Side-chain changes in a minibinder against phosphoglycerate mutase

A tryptophan, set in a loop among phenylalanines and aliphatic side chains, marked the binding site on this phosphoglycerate mutase from Alphaproteobacteria. The structures and effects on binding described here were computed, not measured, and are at best informed estimates.

Target sequence: MTSSHAQKLLTFIRHAPSEPSGFLYGRYDADIGAIAPDTISFLRAQITKDSVIICSPATRCQKTCDAVLSNAYPRQTHDALWEQSFGTWDGTAFSQLPDIGNLTGEALADFTPPDGESFSDLCRRVHPIIENICLNETAQNITFFVHAGVIRAALSLAFSSHISALTCEIDPVSVTKLRYLGEPGFSVASVNRTALK

Starting 77-residue binder: MRERLILRLRHLFDPSKYLEAFVDDDGEVIVRYRDMEIRFDAGGMDPREFLKRQRGKLRYIFIISGFIFFIEQLEER

Backbone model:
């Protein structure tokens, strides 16, 4: 008799800070700076040896993964794990962005930059890939190198709320852990853990 | 180039985190938080008044950058 549930631990790592600072990157493929050795040690300690590794295609995620793990460690790359597109705002200095007003709640989650995605759109893109990975992977430990928006989208699976997920802080090089429980869905094990605590 | 501190705000829920704003000799207003640095041309406006007008923009920037910061809570001097 097969167990009714194949539980999984999902570890989400936000990439290292993009360089230069002060820009909205989104789908613009920015690079990262150096990662402190203590940060690398912290991140490495959060990853089980037998974990399946899954990355966003973004250079910043790929290079964060390279710094934390051996290049010989296998990884999958999924286009659906790219950051929220901010459309025509991608690659623009923050100082040059328009003021969209004091949007909150659903209005904030549904706001769509010109030619871009809303956070709600991001969730619709990310939810199926995470769910399919949970259903199809045989490994019980899965580690993602991704973006703040994607991690919030993953949290929204556990909360059943896009809006609540926007209130979560997700620092660069932080670790967020979810459990996939099968039919009960997802639970949050921890959010936004960093080397500096 | 010299920078003069305009204000310092502590993170509402984590006092080890703070936002600092400066004005430099060219009149640019510089906002620093964590790994972020954002430079604004204030156009000759008083730096504190300028920064107050940027509150909505800064709130959105911080949210999409993975942070939560309530600029409306200014530290009084």
């Amino acid at each position: 008799m097969t167990s009714s549930h194949a539980q999984k631990l999902l570890t989400f790592i936000r990439h290292a800070p993009s360089e230069p600072s002060g820009f909205l990157y989104g789908r613009y493929d920015a690079d990262i700076g150096a990662i402190a050795p203590d940060t690398i040690s912290f991140l490495r300690a959060q990853i089980t040896k037998d974990s399946v590794i899954i990355c966003s295609p973004a250079t910043r995620c790929q290079k964060t993964c390279d710094a934390v793990l051996s290049n010989a460690y296998p990884r999958q790359t999924h286009d659906a794990l790219w950051e929220q597109s901010f459309g025509t705002w991608d690659g623009t200095a923050f100082s040059q962005l328009p003021d969209i007003g004091n949007l909150t709640g659903e209005a904030l989650a549904d706001f769509t930059p010109p030619d871009g995605e809303s956070f709600s759109d991001l969730c619709r893109r990310v939810h199926p890939i995470i769910e399919n990975i949970c259903l199809n992977e045989t490994a019980q430990n899965i580690t993602f190198f991704v973006h703040a928006g994607v991690i919030r989208a993953a949290l929204s699976l556990a909360f059943s709320s896009h809006i609540s997920a926007l209130t979560c802080e997700i620092d660069p090089v932080s670790v967020t852990k979810l459990r996939y429980l099968g039919e009960p869905g997802f639970s949050v094990a921890s959010v936004n853990r960093t080397a500096l605590k | 180039m010299r920078e003069r501190l305009i204000l310092r705000l502590r993170h509402l829920f984590d006092p080890s985190k703070y936002l600092e704003a400066f004005v430099d000799d060219d009149g640019e207003v510089i906002v620093r938080y964590r790994d972020m640095e954002i430079r604004f041309d204030a156009g000759g406006m008083d730096p504190r008044e300028f920064l107050k007008r940027q509150r909505g923009k800064l709130r959105y920037i911080f949210i999409i950058s993975g942070f939560i910061f309530f600029i409306e809570q200014l530290e009084e001097r």

In the starting model, the binder's first helix laid Y60, I61, I63 and I64 against the target's hydrophobic surface, with Y60 on the tryptophan, W89. The binder's fourth strand ran past target S21, F94 and S95, and the loop after the helix met the target between T167 and P172. Each variant was compared with the template, the best design up to that point.

1. For the I63L variant, binding was expected to be on par with the template's. Either isomer rested against target L108 and hydrogen-bonded through its backbone to target R152. The template stood.

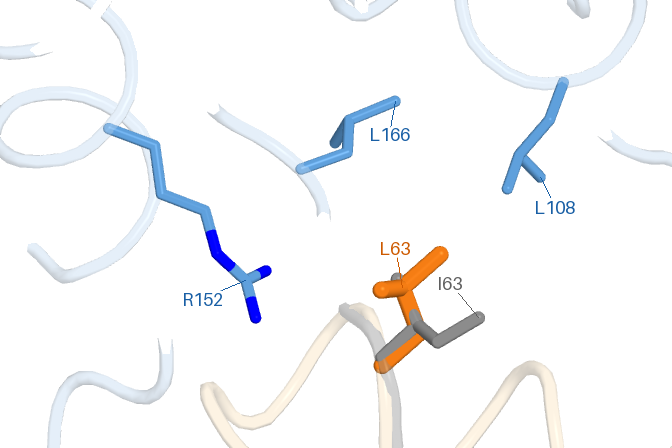
I63L beside target L108, R152 and L166, with the old side chain gray, the new one orange and the target's residues blue. Only one of the repeated predictions is pictured each time, with dashes for its possible hydrogen bonds; the text follows the consensus of the predictions, so the two can differ.

2. Modelled next was D35M+M36K+F40L+I68L, which appeared to impair binding severely. The original residues had touched target P17, S21, F94, S95, T167 and E169, but the variant could not be placed reliably and was dropped. A charged lysine beside target F94 may have been costly, although no single change could be blamed.

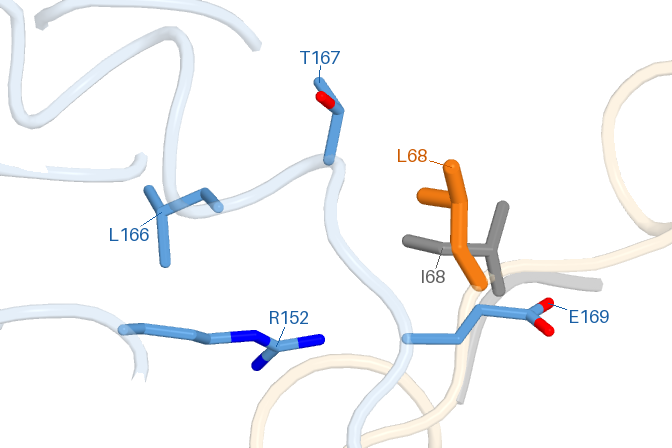
I68L with target R152, L166, T167 and E169.

3. Introducing G56Y gave an improvement in predicted binding. The glycine, in the first helix, had only grazed target D99 and G101. Tyrosine lay against target G101 and N102, and binder R59 gained a hydrogen bond to N102. The ring probably filled vacant space, and replacing glycine may also have steadied the helix. This became the template.

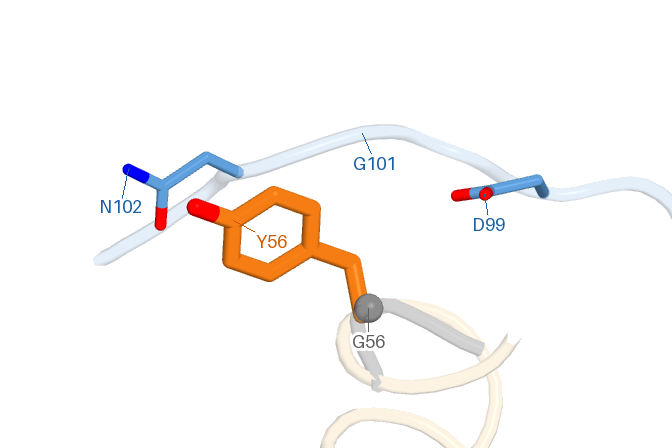
G56Y with target D99, G101 and N102.

4. The computed outcome of R34Y for engagement of the target was essentially no change. This loop position traded a salt bridge with target D171 for packing against D171 and P172, apparently an even exchange. Arginine stayed.

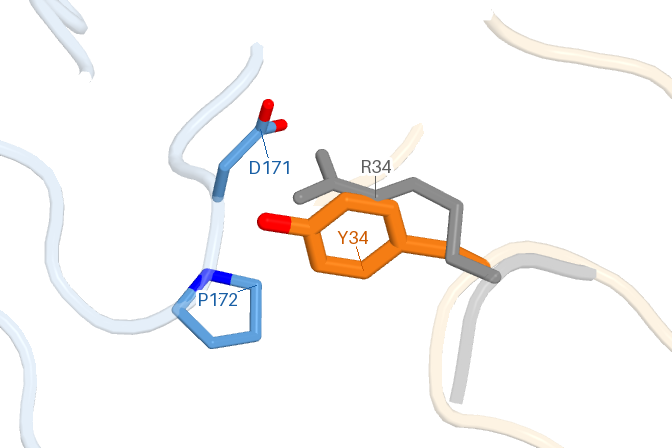
R34Y with target D171 and P172.

5. For the I68L variant, the modelled interface bound much as before. Leucine met target T167 and E169 from the loop after the helix, as isoleucine had, and was not adopted.

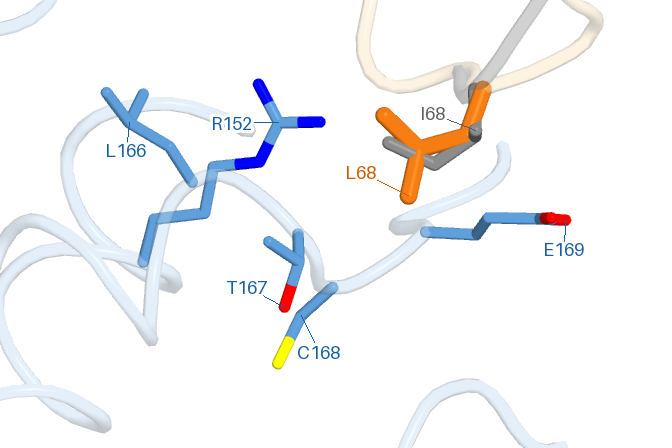
I68L with target T167, C168, E169 and nearby residues.

6. For D14I+R59I+Y60F+F67L, binding was expected to be far weaker than the template's. I14 lost a marginal contact, and I59 could not reproduce arginine's hydrogen bonds to target N102 and L103. F60 remained among the hydrophobic residues around target W89, while L67 left target D171 and P172 for a backbone hydrogen bond to R152. Binder D35 and E37 also lost contacts with target P17, S21 and G22. The lost hydrogen bonds plausibly outweighed new contacts at target L97 and N102, and the set was discarded.

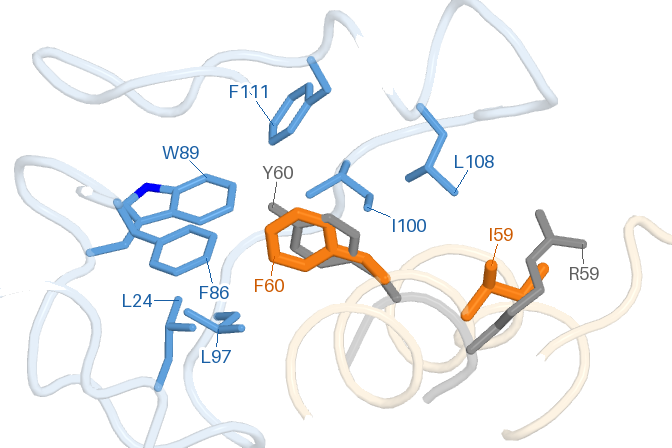
Y60F and R59I with target residues including F86, W89, L97, I100 and F111.

7. When S16T was modelled, it appeared to leave binding unaffected. Neither loop residue made lasting contact with the target, and serine was kept.

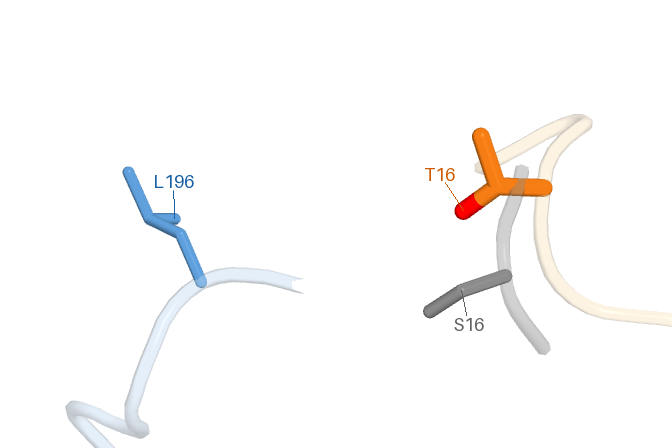
S16T with target L196.

8. Introducing S16T+K17V+I64F+I68L brought a steep decline in predicted binding. S16T and I68L had each been neutral alone, which cast suspicion on the other two. Valine removed the salt bridges from binder loop residue K17 to target E169 and D171. Where I64 had met target L24 and F86, phenylalanine left L24 and reached Q84, L108, F119 and L166. Its bulk may have shifted the binder, since contacts with target P17, S21 and G22 again disappeared. The template was retained.

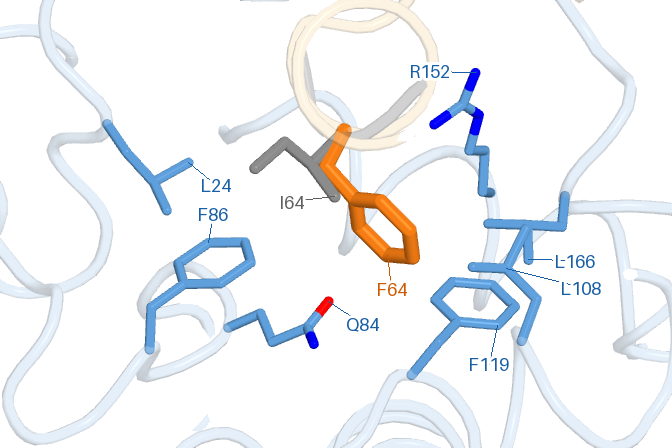
I64F with target residues including L24, Q84, F86, F119 and L166.

9. The predicted outcome of K17F+R59S+I61L+I63T was a large loss of engagement. The K17 salt bridges and R59 hydrogen bonds both vanished. L61 still touched target F94, while the smaller, polar T63 kept its backbone bond but no longer packed against target L108. Any of these losses could have contributed, and nothing was carried forward.

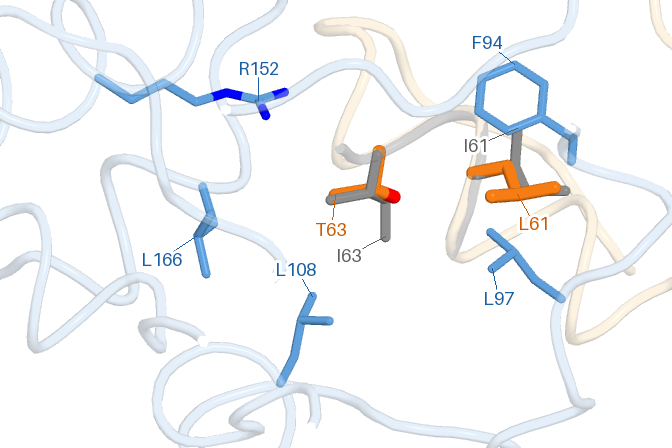
I63T and I61L with target F94, L97, L108, R152 and L166.

10. For the K17S+R39K+R59I+S65G variant, the interface was computed to bind far worse, and the template stood. No dependable arrangement emerged, so the new contacts were unknown. R39 and S65 had bonded through their backbones to target S95 and R14. Removing the charged K17 and R59 side chains was a plausible cause, as was loosening the helix with glycine.

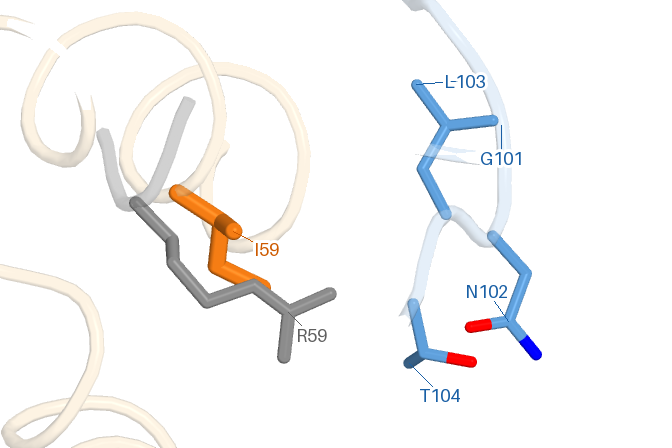
R59I with target G101, N102, L103 and T104.

11. For R39L+R53K+Y60M+I64V, binding was expected to be weaker than the template's. L39 preserved the backbone bond to target S95, and position 53 still only brushed target D99. M60 kept target W89 and I100 and added L97, but gave up L108 and F111; V64 still met target L24 and F86. The smaller side chains probably filled this hydrophobic region less completely. The variant was set aside.

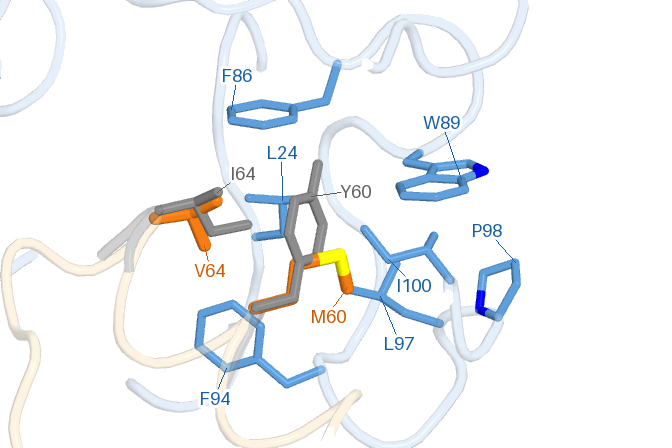
Y60M and I64V with target residues including L24, F86, W89, L97 and I100.

12. Modelled in this case was H11D+E37D+F40Y+Y56F, which appeared to impair binding. Loop position 11 lost its hydrogen bond to target E169, which aspartate might also repel. D37 lost the strand's backbone bonds to target S21 and G22, and binder F67 slipped off target D171. Both aromatic replacements kept their partners, making the aspartates the likelier causes, though neither was tested alone. The template was unchanged.

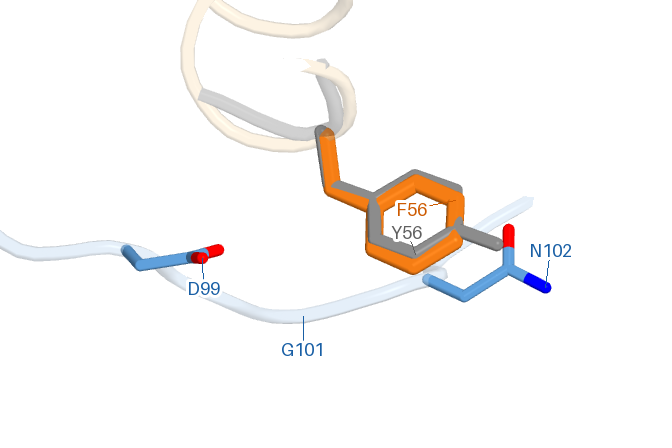
Y56F with target D99, G101 and N102.

13. Introducing M36L+Q54I+I63L+F67Y produced an improvement in predicted binding. L36 drew back from target F94, I54 came into light contact with target D99, and L63 and Y67 kept their predecessors' partners. Elsewhere, binder K57 gained packing against target S95 and L97, and binder I64 against target F94, although the backbone bond to target G22 was lost. The helix may have settled more closely, but the changed residues' own contacts did not explain the gain. All four changes entered the template.

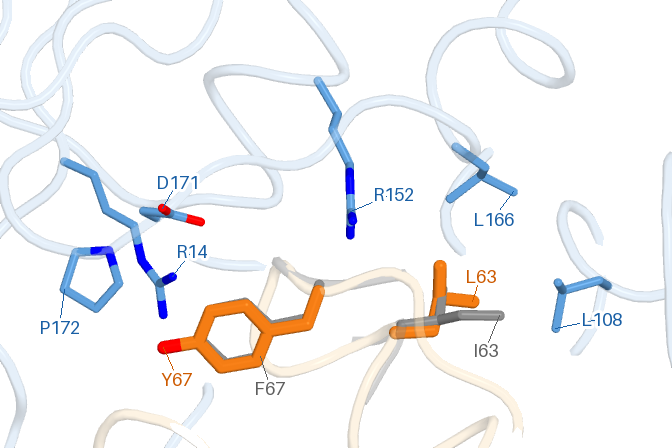
F67Y and I63L with target residues including L108, R152, D171 and P172.

14. The computed outcome of M1S+E37T+I68L+I71P was improved engagement. T37 maintained the backbone bond to target S21, and L68 added one to target E169 while keeping its packing. Positions 1 and 71 had no lasting target contact before or after. Since I68L alone had been neutral on an earlier template, the gain probably depended on context, perhaps on the second helix's new proline shaping the nearby loop. This became the template.

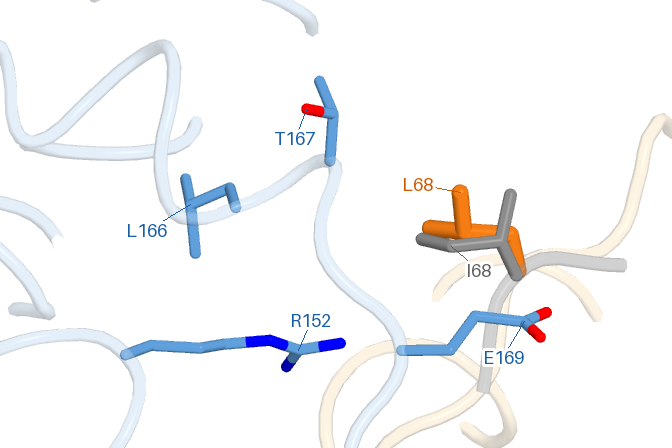
I68L with target R152, L166, T167 and E169.

15. For S16T on this template, the modelled interface bound no differently. The position still had no stable contact with the target, and serine remained.

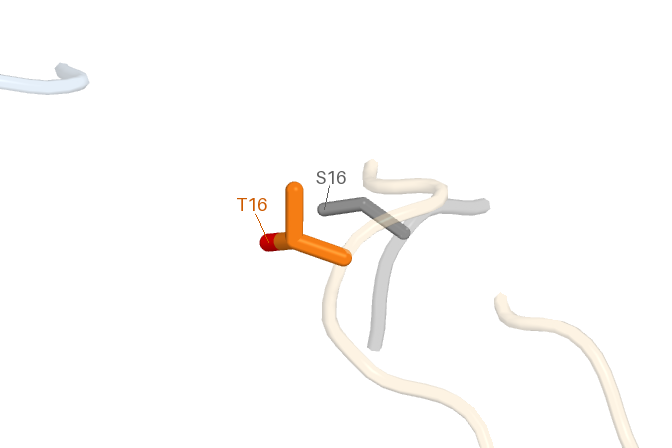
S16T, with no target residue near enough to be drawn.

The best design was variant 14, which carried M1S+M36L+E37T+Q54I+G56Y+I63L+F67Y+I68L+I71P. It was predicted to bind far better than the starting design, through a confidently modelled interface.

Final sequence: SRERLILRLRHLFDPSKYLEAFVDDDGEVIVRYRDLTIRFDAGGMDPREFLKRIRYKLRYIFLISGYLFFPEQLEER

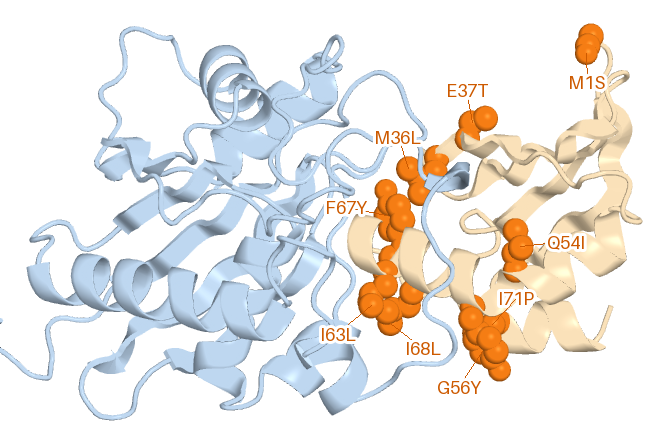
The final complex, with the target pale blue, the binder pale orange and the side chains that differ from the start as orange spheres.

Overall, the predictions favored a binder helix with fitted hydrophobic side chains: tyrosine at 60 against target W89, isoleucines at 61 and 64 against target F94, F86 and L24, and leucine or isoleucine at 63 against target L108. Tyrosine at 56, covering target G101 and N102, was the only change shown to help by itself. Around this core they favored binder K17 near acidic target E169, R59 bonded to target N102 and L103, and an aromatic ring at 67 against target P172. Backbone hydrogen bonds to target S21, S95, E169 and I170 secured the binder's strand and loops, while positions 16 and 34 tolerated the substitutions tried.

The predictions disfavored variants that removed K17 or R59, replaced Y60, resized I64, or placed aspartate at 11 and 37 or lysine at 36. Those changes all came in combinations, so their individual costs remained inferences.